Interviewer: The target is a Methanobacteriaceae protein with a dinitrogenase iron-molybdenum cofactor biosynthesis domain, and the binder is a 66-residue minibinder.

The target sequence, which may be just one domain of the protein, is: MVLLCVPSLDKDGLKGNLSQHLGKTPYFVLINWEDEQIENFQVIESKSKHLGGAMTPGEFIAGSGANKLLCGNLGPKAVHMLQNAGIEVYVGASGTVIEALQSWSEGKLKLASMDNACSEGHD

The starting binder is: SDREFYRKLIIWFYNKARRRVPKIKDQENAKKLLENKLKELEKVKTEEEMQSVLLEFQRKARELAK

Predicted complex (target, then binder):
């Protein structure tokens, strides 16, 4: 079972706009992906930024049970934090939540590593 | 529109699923499932209902692939 996490600017679920700023992301869409299809999904409100500042985005996402993050670009510090939390980070997504999922499923997103982390990421 | 969004998405998943089911008989069943779900999509009025049509298509498509 794969539980995907996608940062979203709004609560529109699959139609939501991808958030490029992980630390300031207001919502996440959690997608259960099974047998090349969506089993279910839910929108959750991010609490990491507004819960006293002690919880990192990686800790929040890991606490959701997600094992993969689909996102735009992240800096090396954010990638390292997420990987230490056991989360695979896929970069290069744009557009909407569903477009990120479709791109990931088609092999168009790149698995982040220390060598390919982008300094243009903002987290 | 919402209906156009869900129509395109159901079709996208249909095409993805049928590549995994090469036998002609199973492809006919998948096509019938698609046609029935697109008819349901045209009848429902709310986005919540349209989302339910998508998820039911997904569930039934998985059953066909077993």
């Amino acid at each position: 079972m794969v539980l995907l996490c996608v940062p979203s600017l709004d609560k529109d679920g699959l139609k939501g706009n991808l958030s490029q700023h992980l630390g300031k992301t207001p919502y996440f869409v959690l997608i259960n992906w099974e047998d090349e299809q969506i089993e279910n999904f839910q929108v959750i409100e991010s609490k990491s930024k507004h819960l006293g500042g002690a919880m990192t985005p990686g800790e929040f996402i890991a606490g959701s049970g997600a094992n993969k993050l689909l996102c735009g670009n992240l800096g090396p510090k954010a990638v390292h934090m997420l990987q230490n939390a056991g989360i695979e980070v896929y970069v290069g997504a744009s557009g909407t939540v569903i477009e990120a999922l479709q791109s990931w499923s088609e092999g168009k997103l790149k698995l982040a590593s220390m060598d390919n982390a982008c300094s243009e990421g903002h987290d | 529109s919402d209906r156009e969004f869900y129509r395109k998405l159901i079709i996208w998943f249909y095409n993805k699923a049928r590549r995994r089911v090469p036998k002609i008989k199973d492809q006919e069943n998948a096509k019938k499932l698609l046609e029935n779900k697109l008819k349901e999509l045209e009848k429902v009025k709310t986005e919540e209902e349209m989302q339910s049509v998508l998820l039911e298509f997904q569930r039934k498509a998985r059953e066909l692939a077993k």

Where does the binder sit?

Designer: Its first and third helices lie against the target's strand residues W33 and Q37 to F41, loop residues L14, K15, D35 and E36, and a helical face running from I98 to E106. All the structures and binding outcomes here come from computation rather than measurement.

Interviewer: The starting binder is the running best. What does the mutant F5V/R20L do to it?

Designer: In helix 1, F5 rests against target L14, K15 and I98, while R20 hydrogen-bonds to the backbone of target D35. The pair is predicted to impair binding severely. Valine only grazes target K15 and I98, and leucine finds no lasting partner. Losing either the ring's broad surface or the hydrogen bond could be responsible.

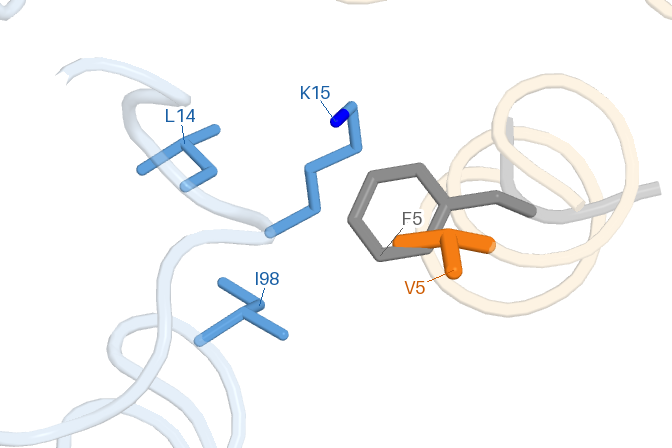
F5V is shown near target L14, K15 and I98, with the old side chain gray, the new one orange and target residues blue. Throughout, dashed lines are the polar contacts of just the one model drawn; the text follows the consensus of the predictions, so the two can differ.

Interviewer: What about D2V/Y6W?

Designer: D2, in the binder's opening loop, forms a salt bridge with target K15, and Y6 in helix 1 has no consistent contact. Predicted binding is stronger, making this the running best. V2 gives up the bridge, but W6 reaches target L14, and binder Q58 gains hydrogen bonds with target Q37 and I38. The larger ring plausibly helps by covering the leucine, though the two substitutions aren't separated.

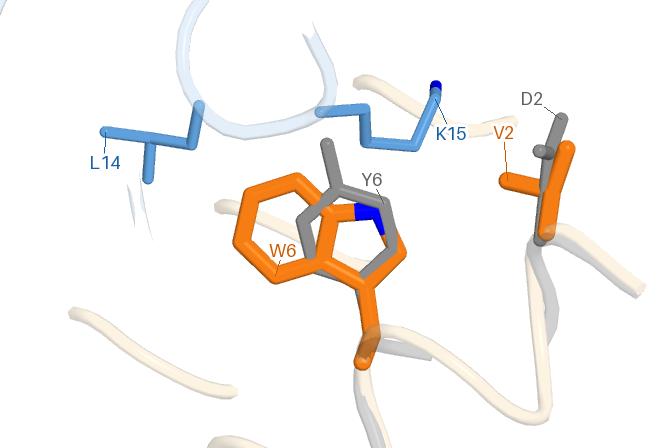
D2V and Y6W are shown with target L14 and K15.

Interviewer: With those in place, how does L9M/Q51H fare?

Designer: L9 in helix 1 touches target I98, and Q51 in helix 3 lies against target F41. This mutant scores far below the running best. Both new residues keep those partners, though binder Q58 loses its hydrogen bond to the backbone of target I38. The fit may be poorer, but the contacts hardly explain so large a drop.

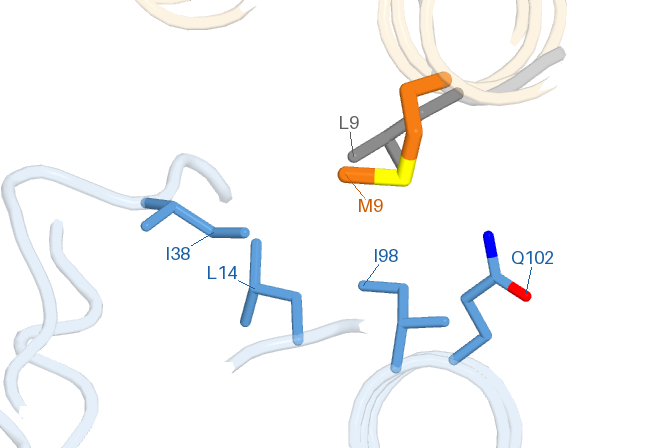
L9M is shown among target L14, I38, I98 and Q102.

Interviewer: And E47Y?

Designer: E47 in helix 3 makes a salt bridge with target K15. With tyrosine there, the design is predicted to bind much worse. Y47 hydrogen-bonds to the backbone of target D12 instead, which apparently cannot replace the charge pairing. That pairing may matter especially now that binder D2 is gone.

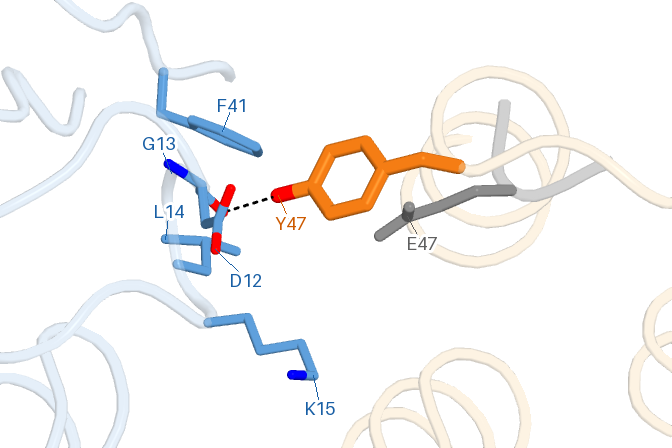
E47Y appears beside target D12, G13, L14, K15 and F41.

Interviewer: What happens with D26F?

Designer: D26 is in helix 2 and has no regular contact with the target. The substitution is predicted to improve binding, and it joins the running best. F26 has no such contact either. Elsewhere, binder R20 settles against target E36, and binder R62 loses a salt bridge to target D35. These shifts don't clearly explain the gain, which may be indirect.

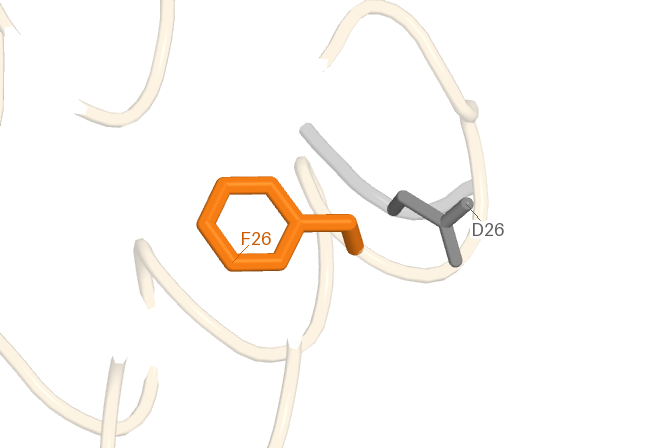
D26F is shown with no target residue near enough to draw.

Interviewer: How about W12F/K16R?

Designer: Both are in helix 1. W12 lies against target Q102 and E106, hydrogen-bonding to the latter. K16 runs along target W33 and E36, forming a salt bridge with that glutamate. Predicted binding is much weaker. F12 retains only target Q102, while R16 keeps the bridge but leaves target W33 and hydrogen-bonds to target S105. This mutant alone can't apportion the loss.

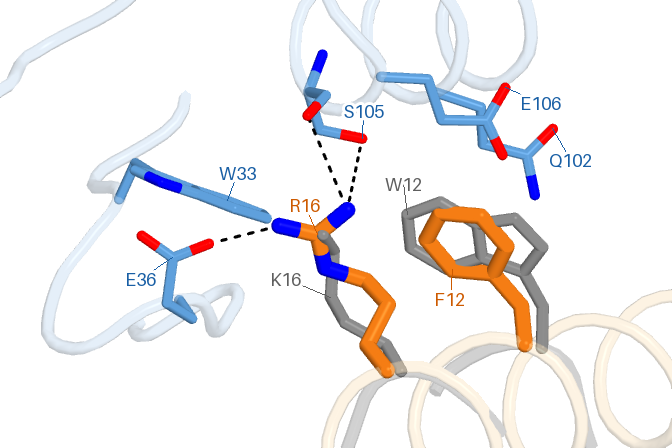
W12F and K16R are shown with target W33, E36, Q102, S105 and E106.

Interviewer: What does W12F do by itself?

Designer: It replaces that same tryptophan on target Q102 and E106, and it scores below the running best. Phenylalanine touches both residues but has no ring NH to donate to E106. That suggests the hydrogen bond, the larger ring or both contribute.

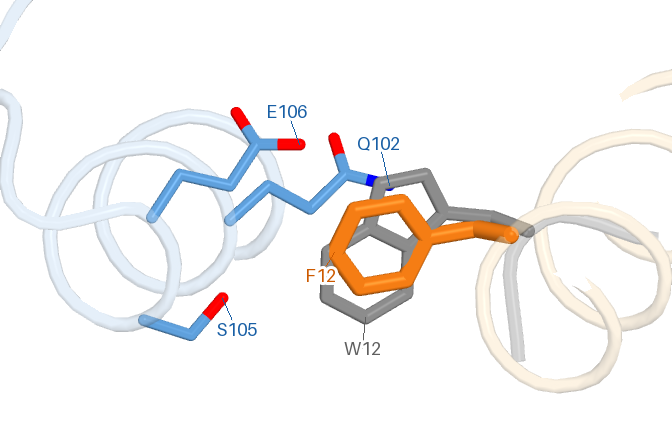
W12F appears with target Q102, S105 and E106.

Interviewer: And K16R/E47I?

Designer: Both original residues form salt bridges, K16 with target E36 and E47 with target K15. This combination is predicted to bind far worse. R16 preserves its bridge, whereas I47 loses touch with the target. Given E47Y, the missing negative charge is the likelier cause.

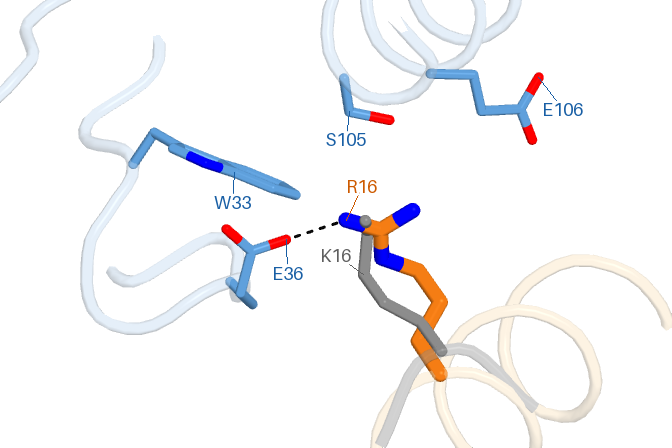
K16R is shown near target W33, E36, S105 and E106.

Interviewer: What comes of K16M/Q51V?

Designer: K16 contacts target W33 and E36, and Q51 contacts target F41. Predicted binding is essentially unchanged, so the running best stays. M16 and V51 lie against the same partners, and binder W6 also reaches target F41. Methionine cannot form a salt bridge, so the charge at binder position 16 may be dispensable, unless the valine offsets its loss.

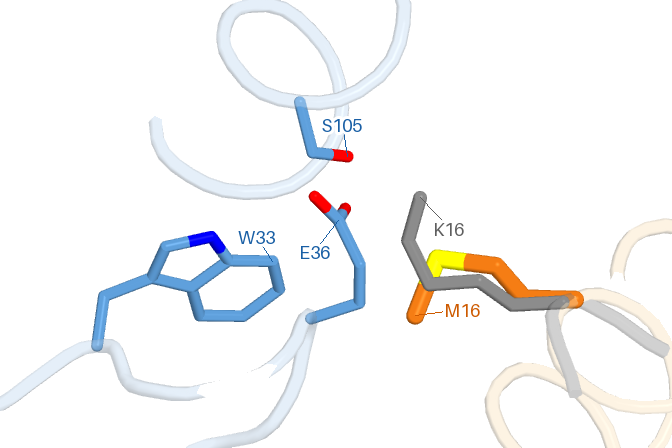
K16M is shown beside target W33, E36 and S105.

Interviewer: And K16R alone?

Designer: The lysine again starts against target W33 and E36. This mutant scores about level with the running best and isn't kept. Arginine maintains the salt bridge and trades the lysine's packing for contact and hydrogen bonds with target S105. Its neutrality points toward W12F and E47I in the earlier pairs, although W12F costs more with R16 than without it.

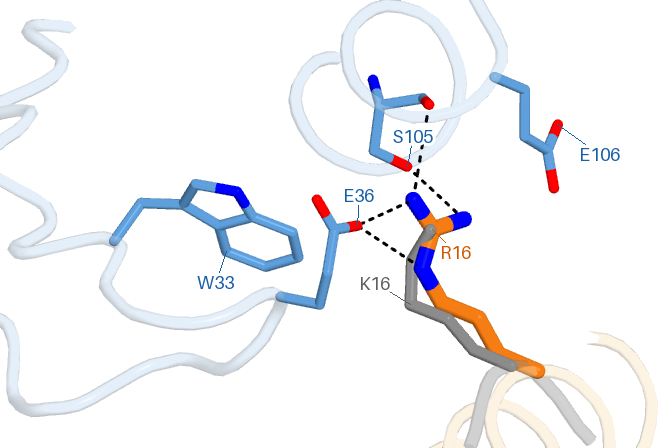
K16R appears among target W33, E36, S105 and E106.

Interviewer: What does W6L do?

Designer: W6 in helix 1 covers target L14. Leucine is predicted to impair binding greatly. It makes no persistent contact, and the bridge from binder E47 to target K15 disappears too. Since tyrosine also lacks a steady contact here, tryptophan's reach seems important for holding this target loop.

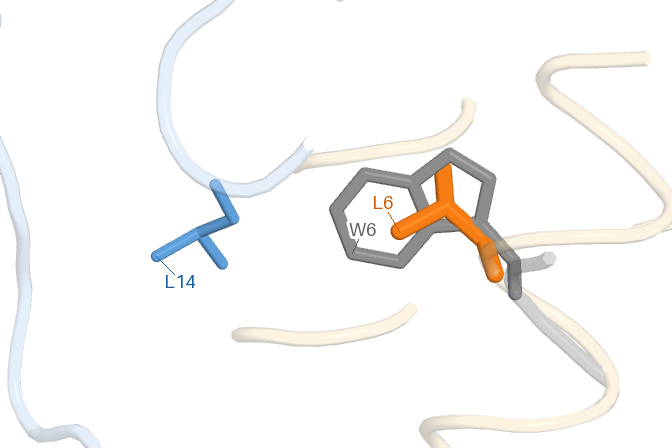
W6L is shown with target L14.

Interviewer: How does W12H/E47W compare?

Designer: W12 sits on target Q102 and E106, and E47 pairs with target K15. The mutant scores far below the running best. Its placement on the target is too uncertain to describe new contacts. Both positions have proved sensitive to single substitutions in the predictions, so either could contribute.

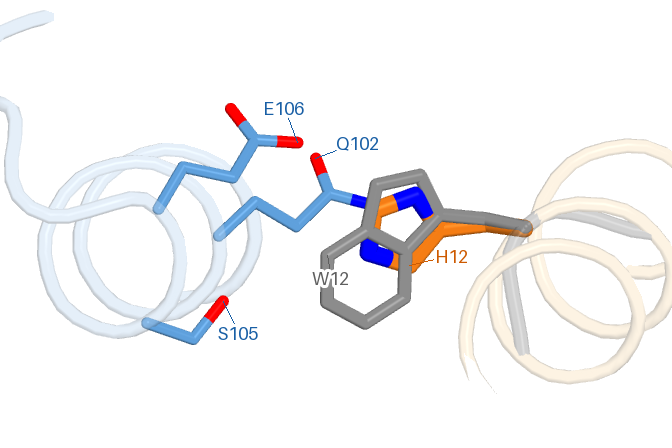
W12H is shown near target Q102, S105 and E106, with the mutant laid onto the earlier design's pose.

Interviewer: What about N36E on the binder?

Designer: N36, in helix 2, has no stable target partner. Predicted binding stays about the same, and the substitution isn't carried forward. The glutamate doesn't engage the target either, which probably explains why the added charge matters little.

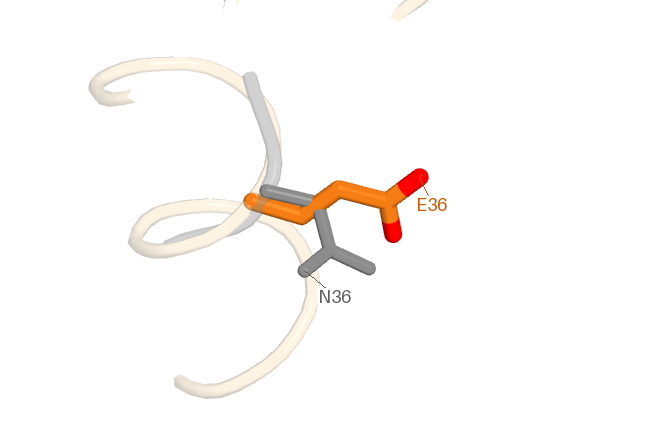
Binder N36E is shown with no target residue close enough to include.

Interviewer: And F5L/K16R/R62S?

Designer: F5 contacts target L14, K15 and I98, and K16 contacts target W33 and E36. R62 in helix 3 hydrogen-bonds to target Q37 and forms a salt bridge with target E39. The mutant is predicted to bind much worse. L5 holds only target K15, S62 merely brushes target Q37, and R16 keeps its bridge. With K16R neutral alone, suspicion falls on the smaller side chains at binder positions 5 and 62.

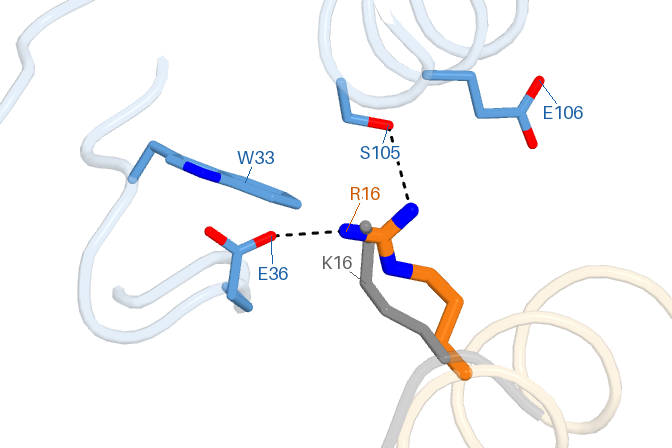
K16R is drawn alongside target W33, E36, S105 and E106.

Interviewer: What is the prediction for F5T/R20I?

Designer: F5 occupies the same patch, and R20 now lies against target D35 and E36, hydrogen-bonding to the D35 backbone. Predicted binding is far weaker. T5 loses the patch, I20 touches only target E36, and binder Q58 and R62 lose hydrogen bonds to the target strand. Every smaller replacement for F5 covers less of the patch, suggesting that the ring matters, but each comes with other substitutions.

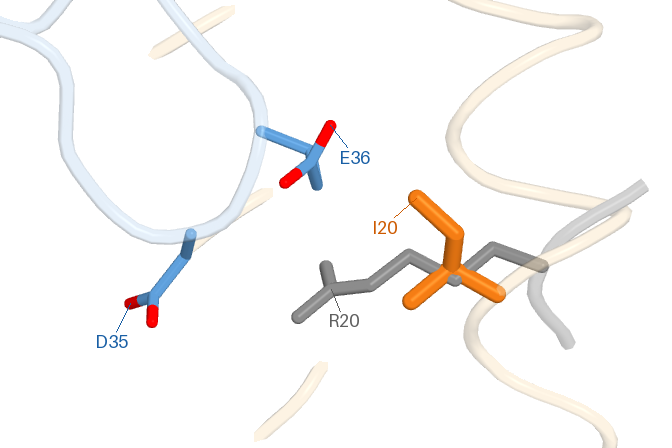
R20I is shown beside target D35 and E36.

Interviewer: How does K66Q fare?

Designer: K66 ends the binder chain, with no sustained target contact. The substitution makes no appreciable difference to predicted binding, and the running best stands. Q66 also stays free. Binder R20 loses its hydrogen bond to target D35, and binder R62 its bridge to target E39, hinting that neither interaction is essential.

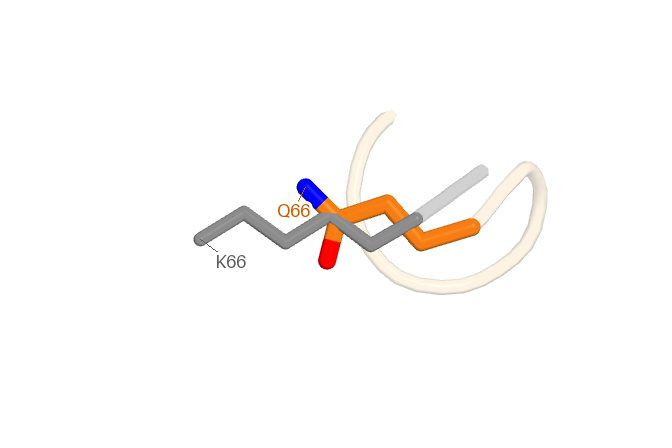
K66Q appears with no target residue within drawing range.

Interviewer: What about Q51I/L55Y/K66Q?

Designer: In helix 3, Q51 rests on target F41, and L55 only skims target I38 and E39. K66 has no partner. This mutant is predicted to bind better and becomes the running best. I51 stays on target F41, joined by binder W6, while Y55 lies against target I38 and N40. Since K66Q is neutral alone, the gain probably comes from a more hydrophobic neighbor for F41, tyrosine's longer reach across the strand, or both.

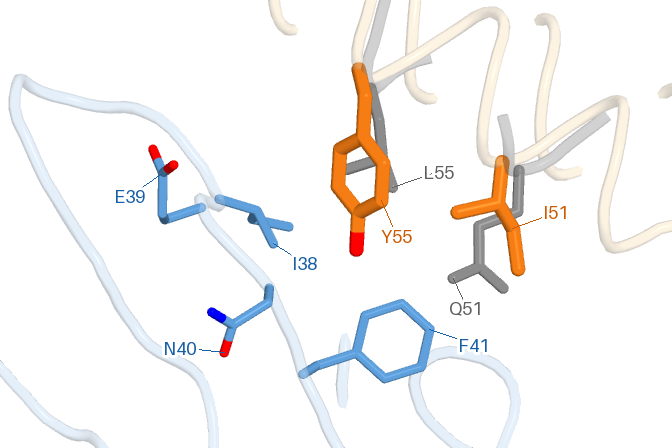
Q51I and L55Y are shown with target I38, E39, N40 and F41.

Interviewer: And W12Q/Q58T?

Designer: W12 now touches target W33 as well as Q102 and E106, still hydrogen-bonding to E106. Q58 in helix 3 lies against target Q37 and has hydrogen bonds with it and the backbone of target I38. Together these substitutions are predicted to impair binding sharply. No reliable arrangement of the complex emerges, so new contacts are unknown. Removing the large ring and shortening Q58 may loosen both helices' hold at once.

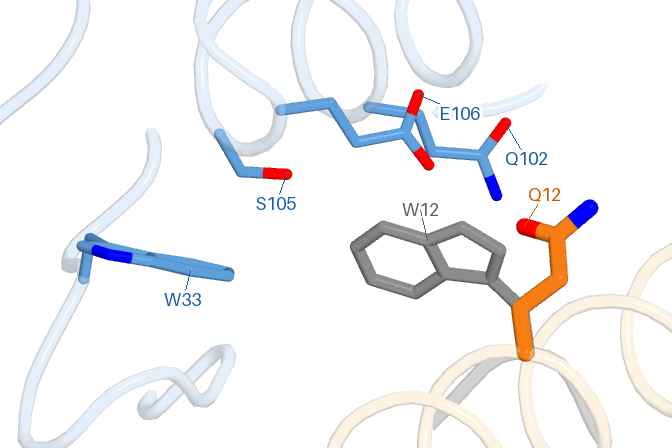
W12Q is shown near target W33, Q102, S105 and E106, with the mutant overlaid on the earlier design's pose.

Interviewer: Which design comes out best overall?

Designer: The one carrying D2V/Y6W/D26F/Q51I/L55Y/K66Q. It is predicted to bind far better than the start, and its interface is modelled with confidence.

Its sequence is: SVREFWRKLIIWFYNKARRRVPKIKFQENAKKLLENKLKELEKVKTEEEMISVLYEFQRKARELAQ

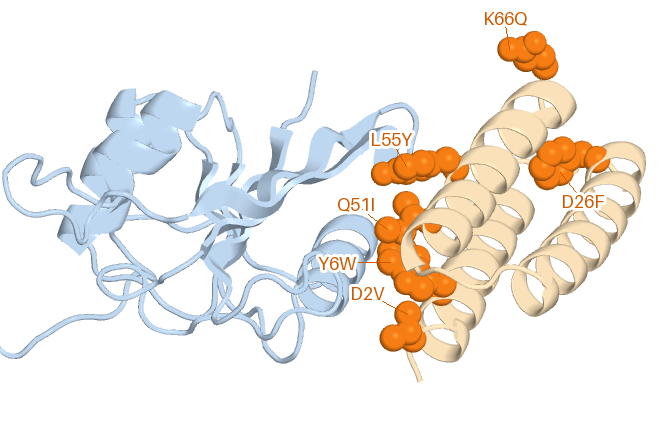
The whole final complex is shown with the target pale blue, the binder pale orange and side chains that differ from the start as orange spheres.

Interviewer: So what does this target want from a binder?

Designer: The predictions favor large aromatic side chains on helix 1: F5 over target L14, K15 and I98, W6 on target L14 and F41, and W12 on target W33, Q102 and E106, with its hydrogen bond to E106. Single substitutions support both tryptophans, while the case for F5 rests on combinations. Binder L9 and F13 complete that face, although F13 is never varied.

On helix 3, they favor a negative charge at position 47 opposite target K15, and hydrophobic I51 together with aromatic Y55 along target I38, N40 and F41. Binder Q58 and R62 add hydrogen bonds to that strand, and R20 in helix 1 pairs with target D35, but their individual value is unresolved. Binder F26 is favored for reasons the contacts don't reveal.

There is predicted latitude at binder positions 36 and 66, and for long side chains such as arginine or methionine at 16. The predictions argue against shrinking the rings at binder positions 5, 6 and 12, combining L9M with Q51H, or giving up the salt bridge from binder E47 to target K15.